# Designing an antibody against Enhancer of rudimentary homolog

The target was Enhancer of rudimentary homolog, from Galdieria.

Target sequence: MGFSPVLVLVQWNRNKSSKTFYEYPSLEEALQGLCSWYENQLRQVQPHLVRIRYEANDLLHFLQQLTQLECLLYDSREGKYIPYGKEWIKQRMLGFLTRKANMK

Starting antibody Fv, numbered sequentially along each chain: VH: EVQLQQSGVELVRAGSSVKMSCKASGYTFTEYAMNWVKQRPGQGLEWIGYNYLLEGSTTYNEKFKGKTTLTVDKSSNTAYMQLRSLTSEDSAVYFCARDLSKYTMLRFGYWGQGTTLTVSS VL: DIQMTQIPSSLSASLGDRVSISCRASQDVGFARNWYQQKPDGTIKLLIYFIRFLHSGVPSRFSGSGSGTDYSLTISNLEQEDIATYFCQQLSNGQYTFGGGTKLEIK

Structure prediction before any mutation:
Amino acid sequence: MGFSPVLVLVQWNRNKSSKTFYEYPSLEEALQGLCSWYENQLRQVQPHLVRIRYEANDLLHFLQQLTQLECLLYDSREGKYIPYGKEWIKQRMLGFLTRKANMK
Amino acid sequence: EVQLQQSGVELVRAGSSVKMSCKASGYTFTEYAMNWVKQRPGQGLEWIGYNYLLEGSTTYNEKFKGKTTLTVDKSSNTAYMQLRSLTSEDSAVYFCARDLSKYTMLRFGYWGQGTTLTVSS
Amino acid sequence: DIQMTQIPSSLSASLGDRVSISCRASQDVGFARNWYQQKPDGTIKLLIYFIRFLHSGVPSRFSGSGSGTDYSLTISNLEQEDIATYFCQQLSNGQYTFGGGTKLEIK
Repeated sequence: MGFSPVLVLVQWNRNKSSKTFYEYPSLEEALQGLCSWYENQLRQVQPHLVRIRYEANDLLHFLQQLTQLECLLYDSREGKYIPYGKEWIKQRMLGFLTRKANMK
Repeated sequence: EVQLQQSGVELVRAGSSVKMSCKASGYTFTEYAMNWVKQRPGQGLEWIGYNYLLEGSTTYNEKFKGKTTLTVDKSSNTAYMQLRSLTSEDSAVYFCARDLSKYTMLRFGYWGQGTTLTVSS
Repeated sequence: DIQMTQIPSSLSASLGDRVSISCRASQDVGFARNWYQQKPDGTIKLLIYFIRFLHSGVPSRFSGSGSGTDYSLTISNLEQEDIATYFCQQLSNGQYTFGGGTKLEIK
């Protein structure tokens, strides 16, 4: 009780004050959260577009540019968070986006 | 292969209007934005605006509102830019450029060869 | 309005040299920052997008880096075909802004 299953640690740019973390109840919600971050960036740079759509590869490049990005999964058996880096996140993101496309 | 073929050199009088074209081939014209860019001699590039056919919208750089009209002809896969009330400040090379992605307008992946406009008094 | 400063405005270097061109925005505009090459005949190509990713067909001697307000284009092992003018670009709030350009000459 009190431990979020998933934490996402992020540093948006080289300014250390951009470092923060987000809590999610599942990996799928964390991956959706990353998509929402990119979608918010797209809205900021392209405010004239009615719909936000994008190619998976562009999202992956956006994630690769972040100064820091780690996904921490709580392992209740070990009582600790297990960190996963950008490459692991990108692979899980590809699977997640594929599943979302097939559901539509 | 994606190709953008622009109309030829234009020599026009100050005060008149001109309409230049950009004919697209090698892709589905109606799925991508077409941008226009101005380059004056010895100066950098200025973005003018785009037509985004997937949404049916047109967006202008505020500096060029009132000066330009961007249109498309879907049947001929051709984008047009009209400049009105021409002055010597409008003498430039004008490029059309397609975005790399059909969903986002983030980078100009394909460029036409440019149309040179000379405005005479 | 976001100001763009591209430095230097011109650059002379030798074949095989490594050169860098920088752009500074007046404020941090995020990830949508690109580099274009304009050859002497006037043709323009996308080189690098989103600060560091090479567009298809661009030689690996081109690279991009940066964060915050500053970003740069580096060309290593200069070749004759690299004679061109280089422009940075950024997208913010629906507006594209280009740097003033850097004319590269091989001496």

Every structure and binding effect described here was predicted by computation, and none was measured.

## Heavy-chain CDR3 and the light-chain contacts

The first trial changed heavy-chain tyrosine 103 to phenylalanine. The tyrosine lay against the target's Arg53, Tyr54 and Glu55. Edited this way, the binder was predicted to bind about as strongly, so the starting design remained the parent sequence, the best so far and the basis for the next trial. Phenylalanine touched the same residues, which suggested that the hydroxyl added little.

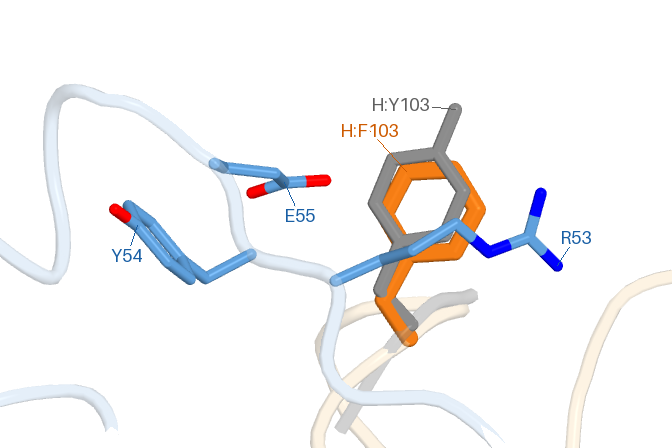
Heavy-chain tyrosine 103 to phenylalanine, with the old side chain in gray, the new one in orange, and target Arg53, Tyr54 and Glu55 in blue. Only one of the repeated predictions is pictured each time, with dashes for its possible hydrogen bonds; the discussion ignores those that don't recur across predictions.

At the same spot on that target loop, the next trial changed heavy-chain tyrosine 103 to glutamate. With this replacement, the computed affinity fell. Glutamate formed a salt bridge with target Arg53, but no longer rested on Tyr54 or Glu55, and nearby contacts rearranged. The bridge probably could not make up for losing the ring and putting a negative charge beside target Glu55.

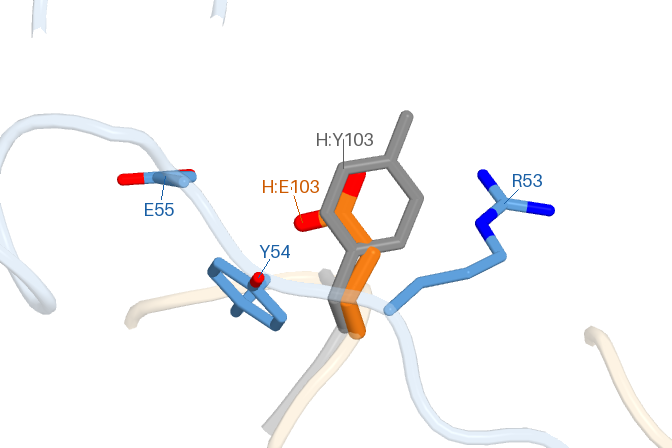
Heavy-chain tyrosine 103 to glutamate, beside target Arg53, Tyr54 and Glu55.

Then came light-chain leucine 91 to arginine. This CDR3 leucine rested on Val45, in a helix of the target. For this variant, expected binding was far weaker than the parent sequence's. The antibody could not be placed on the target reliably, leaving no new contacts to inspect, but burying a charge against valine would plausibly be costly.

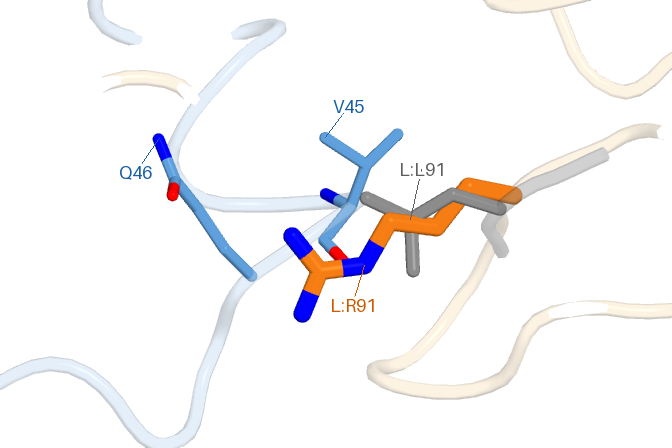
Light-chain leucine 91 to arginine, near target Val45 and Gln46.

What about light-chain leucine 91 to tyrosine, at that same contact with target Val45? On this prediction, the replacement made binding far weaker, again with no dependable bound structure. Tyrosine is neutral, so charge alone could not explain both results. The site more likely needed a nonpolar side chain of about leucine's size and shape.

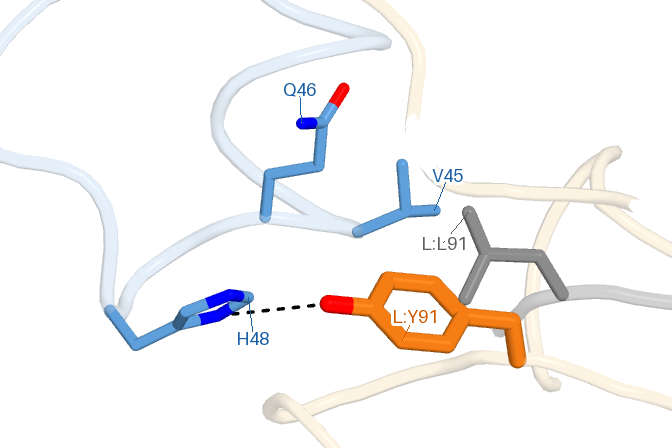
Light-chain leucine 91 to tyrosine, with target Val45, Gln46 and His48.

The next trial paired heavy-chain tyrosine 103 to histidine with light-chain phenylalanine 31 to glutamine. The tyrosine lay along target Arg53, Tyr54 and Glu55, while the phenylalanine nestled among target Tyr38, Gln41 and Phe62. The model suggested that the pair greatly hindered recognition, and it settled on no convincing arrangement. Putting a polar amide into an aromatic patch was one possible cause, but neither replacement was tested alone.

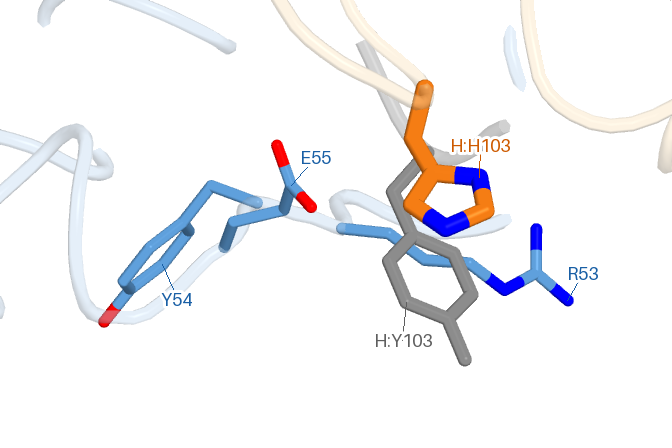
Heavy-chain tyrosine 103 to histidine, alongside target Arg53, Tyr54 and Glu55.

Another pair changed light-chain tyrosine 49 to tryptophan and light-chain leucine 91 to lysine. The tyrosine, a framework residue, touched and hydrogen-bonded to target His61, and the leucine met target Val45. What the pair did, basically, was sharply reduce predicted binding. No trustworthy complex emerged. Lysine at position 91 was a natural suspect after the earlier trials, though the bulkier tryptophan could have contributed.

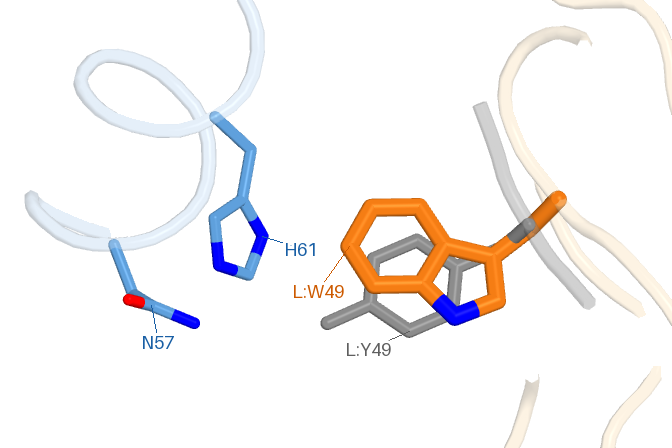
Light-chain tyrosine 49 to tryptophan, near target Asn57 and His61.

## Heavy-chain CDR3 and light-chain CDR2

Still on the starting design, the next trial changed heavy-chain methionine 105 to proline. The methionine leaned on target Leu49. Edited this way, the binder was predicted to bind more strongly, and it became the parent sequence.

The proline's backbone hydrogen-bonded to target Gln46. Next door, heavy-chain Thr104 gained a contact with Gln46 and a backbone-to-backbone hydrogen bond with target Arg53, and heavy-chain Tyr50 also bonded to Gln46. In exchange, heavy-chain Thr59 and Leu106 lost contact with target His48 and Gln46, respectively. Because proline restricts the backbone, it may have held CDR3 in a shape suited to the target's loop.

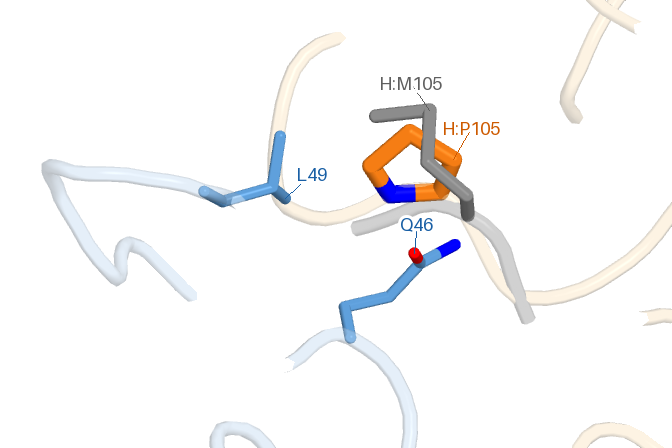
Heavy-chain methionine 105 to proline, with target Gln46 and Leu49.

On that background came heavy-chain lysine 102 to arginine, together with light-chain phenylalanine 53 to asparagine. The lysine had no consistent partner, and the phenylalanine by then touched only target His61. With both introduced, the modelled affinity rose, and both entered the parent sequence.

The arginine lay against target Glu55 and formed a salt bridge with it. The asparagine kept the His61 contact and added a hydrogen bond to that residue's backbone. Among other shifts, heavy-chain Ser101 gained a hydrogen bond to target Asp58, while light-chain Asn93 lost its backbone bond to target Gln44. Better polar pairing seemed a reasonable explanation, but the credit could not be divided between the replacements.

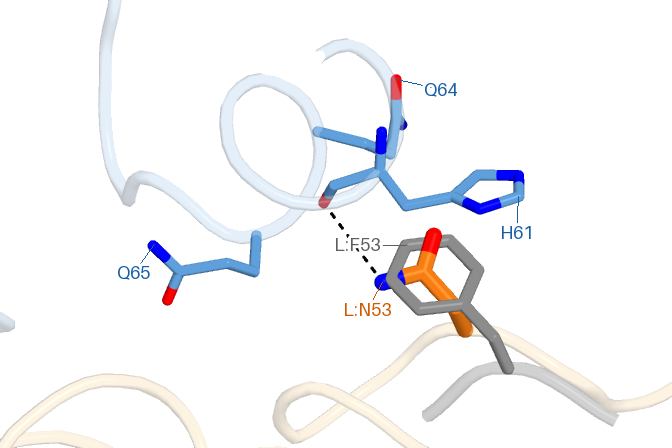
Light-chain phenylalanine 53 to asparagine, beside target His61, Gln64 and Gln65.

One position over, a trial changed light-chain arginine 52 to lysine. The arginine touched target Gln65 and hydrogen-bonded to its backbone. Expected binding was on par with that of the parent sequence, which stayed unchanged. Lysine kept the contact, lost the hydrogen bond and sat near the like charge of target Lys86. Apparently neither difference mattered much.

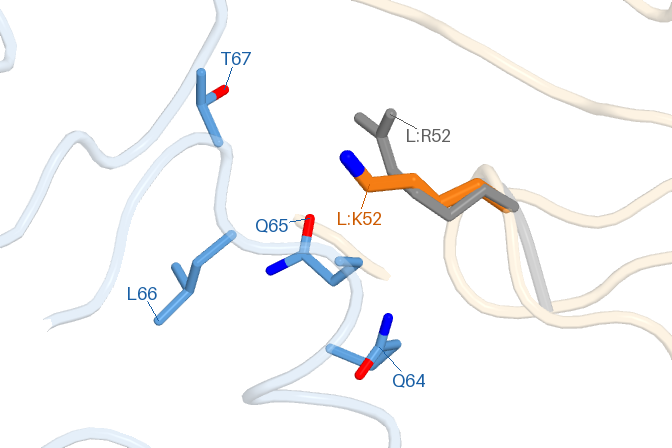
Light-chain arginine 52 to lysine, near target Gln64, Gln65, Leu66 and Thr67.

## Light-chain CDR1 and heavy-chain CDR2

Next was light-chain alanine 32 to valine. The alanine only grazed target Val45. On this prediction, the replacement made binding stronger, and it joined the parent sequence. The new valine sat against Val45, probably because its extra methyl groups filled a small nonpolar gap. Light-chain Phe31 gave up a contact with Val45, while heavy-chain Tyr50 and Thr59 gained hydrogen bonds to target His48.

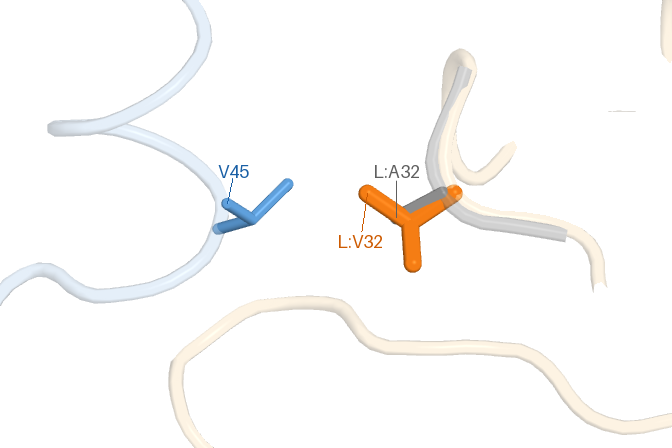
Light-chain alanine 32 to valine, beside target Val45.

The following trial changed light-chain arginine 33 to leucine. The arginine made no lasting contact with the target. The model suggested that recognition was essentially unaffected, and the replacement was not kept. Leucine found no partner either, which probably explained why losing a charge meant so little.

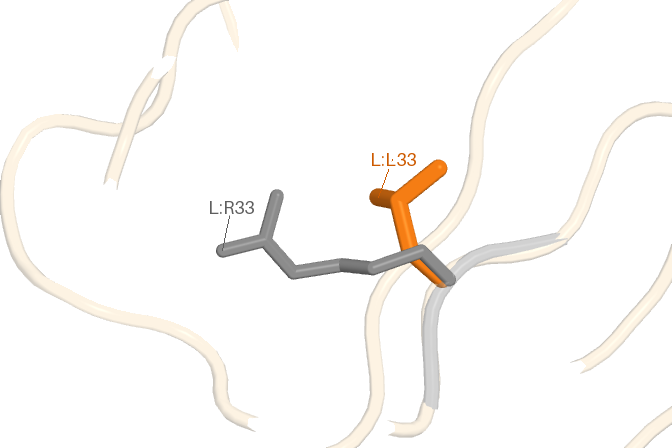
Light-chain arginine 33 to leucine, with no target residue close enough to draw.

Then came heavy-chain glycine 56 to aspartate, at a CDR2 position that did not consistently touch the target. What this did, basically, was leave predicted binding as it was, so the glycine stayed. Aspartate did not engage the target either. Heavy-chain Tyr50 and Thr59 lost their hydrogen bonds to target His48, hinting that those bonds were dispensable.

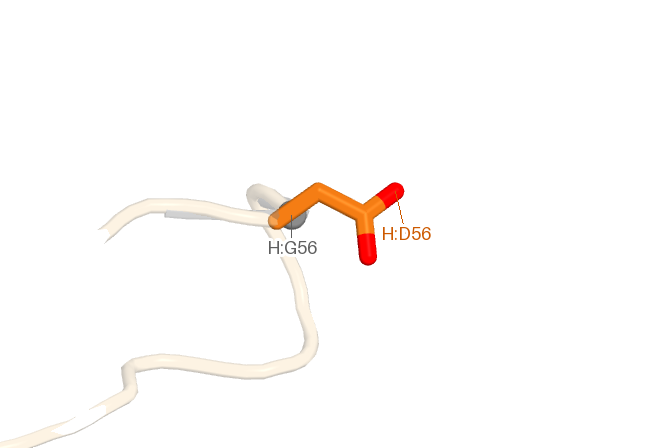
Heavy-chain glycine 56 to aspartate, with no target residue within drawing range.

The next trial combined heavy-chain tyrosine 50 to arginine with light-chain phenylalanine 31 to glycine. The tyrosine rested on target Gln46 and hydrogen-bonded to it and to His48. The phenylalanine still sat among target Tyr38, Gln41 and Phe62. Edited this way, the binder was predicted to bind far less strongly.

The antibody shifted on the target. The arginine now touched target Val45, the glycine's backbone bonded to target Gln65, and heavy-chain CDR2 traded contacts at target Leu49, Val50 and Arg53 for others at Gln46 and His48. Removing both rings may have unseated the interface, though their separate roles remained unknown.

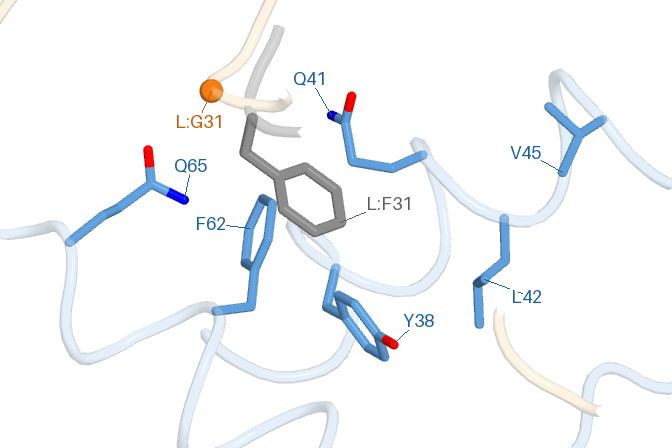
Light-chain phenylalanine 31 to glycine, among target Tyr38, Gln41, Leu42, Val45, Phe62 and Gln65.

## Both CDR3 loops and light-chain CDR2

Here a trial changed light-chain serine 92 to alanine and light-chain tyrosine 96 to arginine. The serine just brushed target Val45, as the tyrosine did target Gln46. With the pair introduced, the computed affinity fell steeply. The alanine still hardly reached Val45. The arginine hydrogen-bonded to Gln46, but heavy-chain Tyr50 lost its hold on target Gln46 and His48. Arginine may have displaced a better arrangement, at a cost that new heavy-chain CDR3 contacts could not repay, although the alanine could not be ruled out.

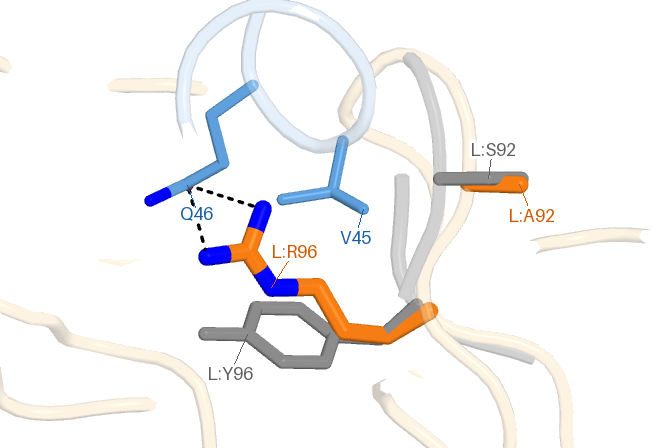
Light-chain tyrosine 96 to arginine and serine 92 to alanine, with target Val45 and Gln46.

What about heavy-chain serine 101 to aspartate? The serine hydrogen-bonded to target Asp58. For this variant, expected binding was weaker than the parent sequence's. The new carboxylate sat close to target Glu55 and Asp58, so repulsion had probably taken the place of a hydrogen bond. Neighbouring heavy-chain Arg102 also lost its backbone bond to target Glu55.

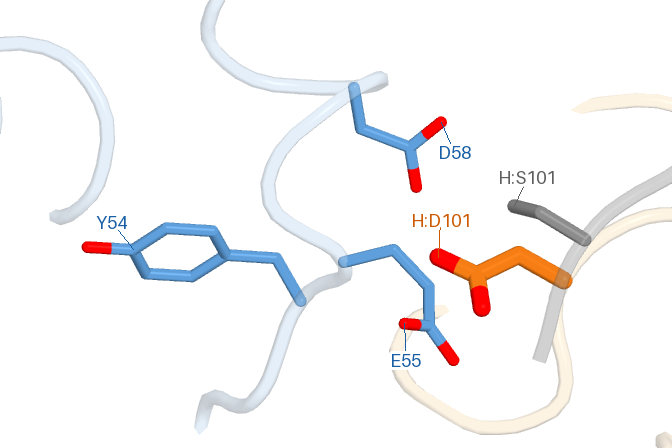
Heavy-chain serine 101 to aspartate, near target Tyr54, Glu55 and Asp58.

Another trial changed light-chain glutamine 95 to valine. The glutamine had no regular partner on the target. On this prediction, binding was about the same, and the parent sequence stood. Valine was similarly unengaged, and although light-chain Asn93 lost a backbone hydrogen bond to target Val45, that loss appeared tolerable.

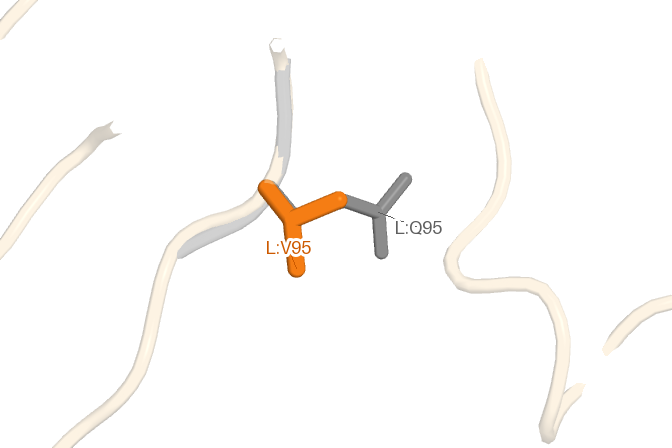
Light-chain glutamine 95 to valine, with no target residue near enough to show.

Then light-chain arginine 52 to lysine and light-chain glutamine 95 to valine were tried together. As before, the arginine touched target Gln65 and bonded to its backbone, while the glutamine had no stable contact. The model suggested that the pair left recognition about the same, and neither was kept. Lysine again touched Gln65 near target Lys86, valine stayed unengaged, and the heavy-chain hydrogen bonds to target His48 dropped away. The two neutral replacements seemed to offer nothing more in combination.

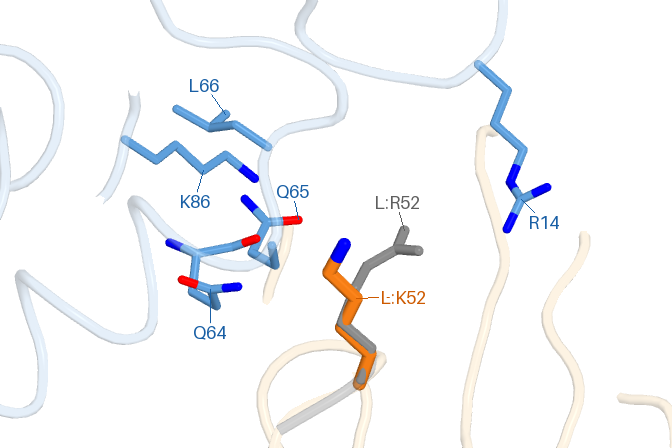
Light-chain arginine 52 to lysine, with target Arg14, Gln64, Gln65, Leu66 and Lys86.

## The whole interface

The best design carried heavy-chain lysine 102 to arginine and methionine 105 to proline, with light-chain alanine 32 to valine and phenylalanine 53 to asparagine. It was predicted to bind far better than the starting design, and its interface was modelled with confidence.

Final sequence: VH: EVQLQQSGVELVRAGSSVKMSCKASGYTFTEYAMNWVKQRPGQGLEWIGYNYLLEGSTTYNEKFKGKTTLTVDKSSNTAYMQLRSLTSEDSAVYFCARDLSRYTPLRFGYWGQGTTLTVSS VL: DIQMTQIPSSLSASLGDRVSISCRASQDVGFVRNWYQQKPDGTIKLLIYFIRNLHSGVPSRFSGSGSGTDYSLTISNLEQEDIATYFCQQLSNGQYTFGGGTKLEIK

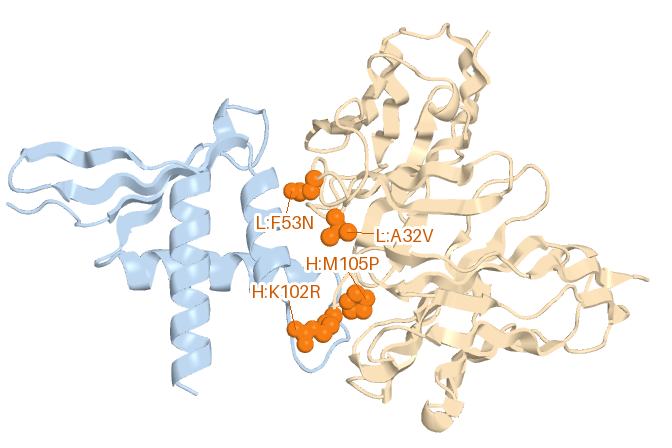
The final complex, with the target in pale blue, the binder in pale orange, and side chains that differ from the start as orange spheres.

So what did this target want? Around its Val45, the predictions favored moderately sized nonpolar side chains: leucine at light-chain position 91 and valine at 32. Along its loop from Gln46 to Glu55, they favored proline at heavy-chain position 105, with backbone hydrogen bonds around it, and either tyrosine or phenylalanine at heavy-chain position 103.

Facing the target's acidic Glu55 and Asp58, they favored hydrogen-bond donors and positive charge, supplied by heavy-chain Ser101, Arg102 and Arg107. Arg107 was never varied, and Arg102 was supported only together with light-chain Asn53, which bonded to the backbone of target His61. The predictions also favored keeping the rings of heavy-chain Tyr50 and light-chain Phe31, Tyr49 and Tyr96, though that evidence came entirely from paired replacements.

Positions without a steady target contact offered no predicted gain when the new residue also failed to reach. The things to avoid, on these predictions, were a long charged or bulky aromatic side chain at light-chain position 91, an acid at heavy-chain position 101 or 103, and, more tentatively, arginine in place of the tyrosines beside target Gln46.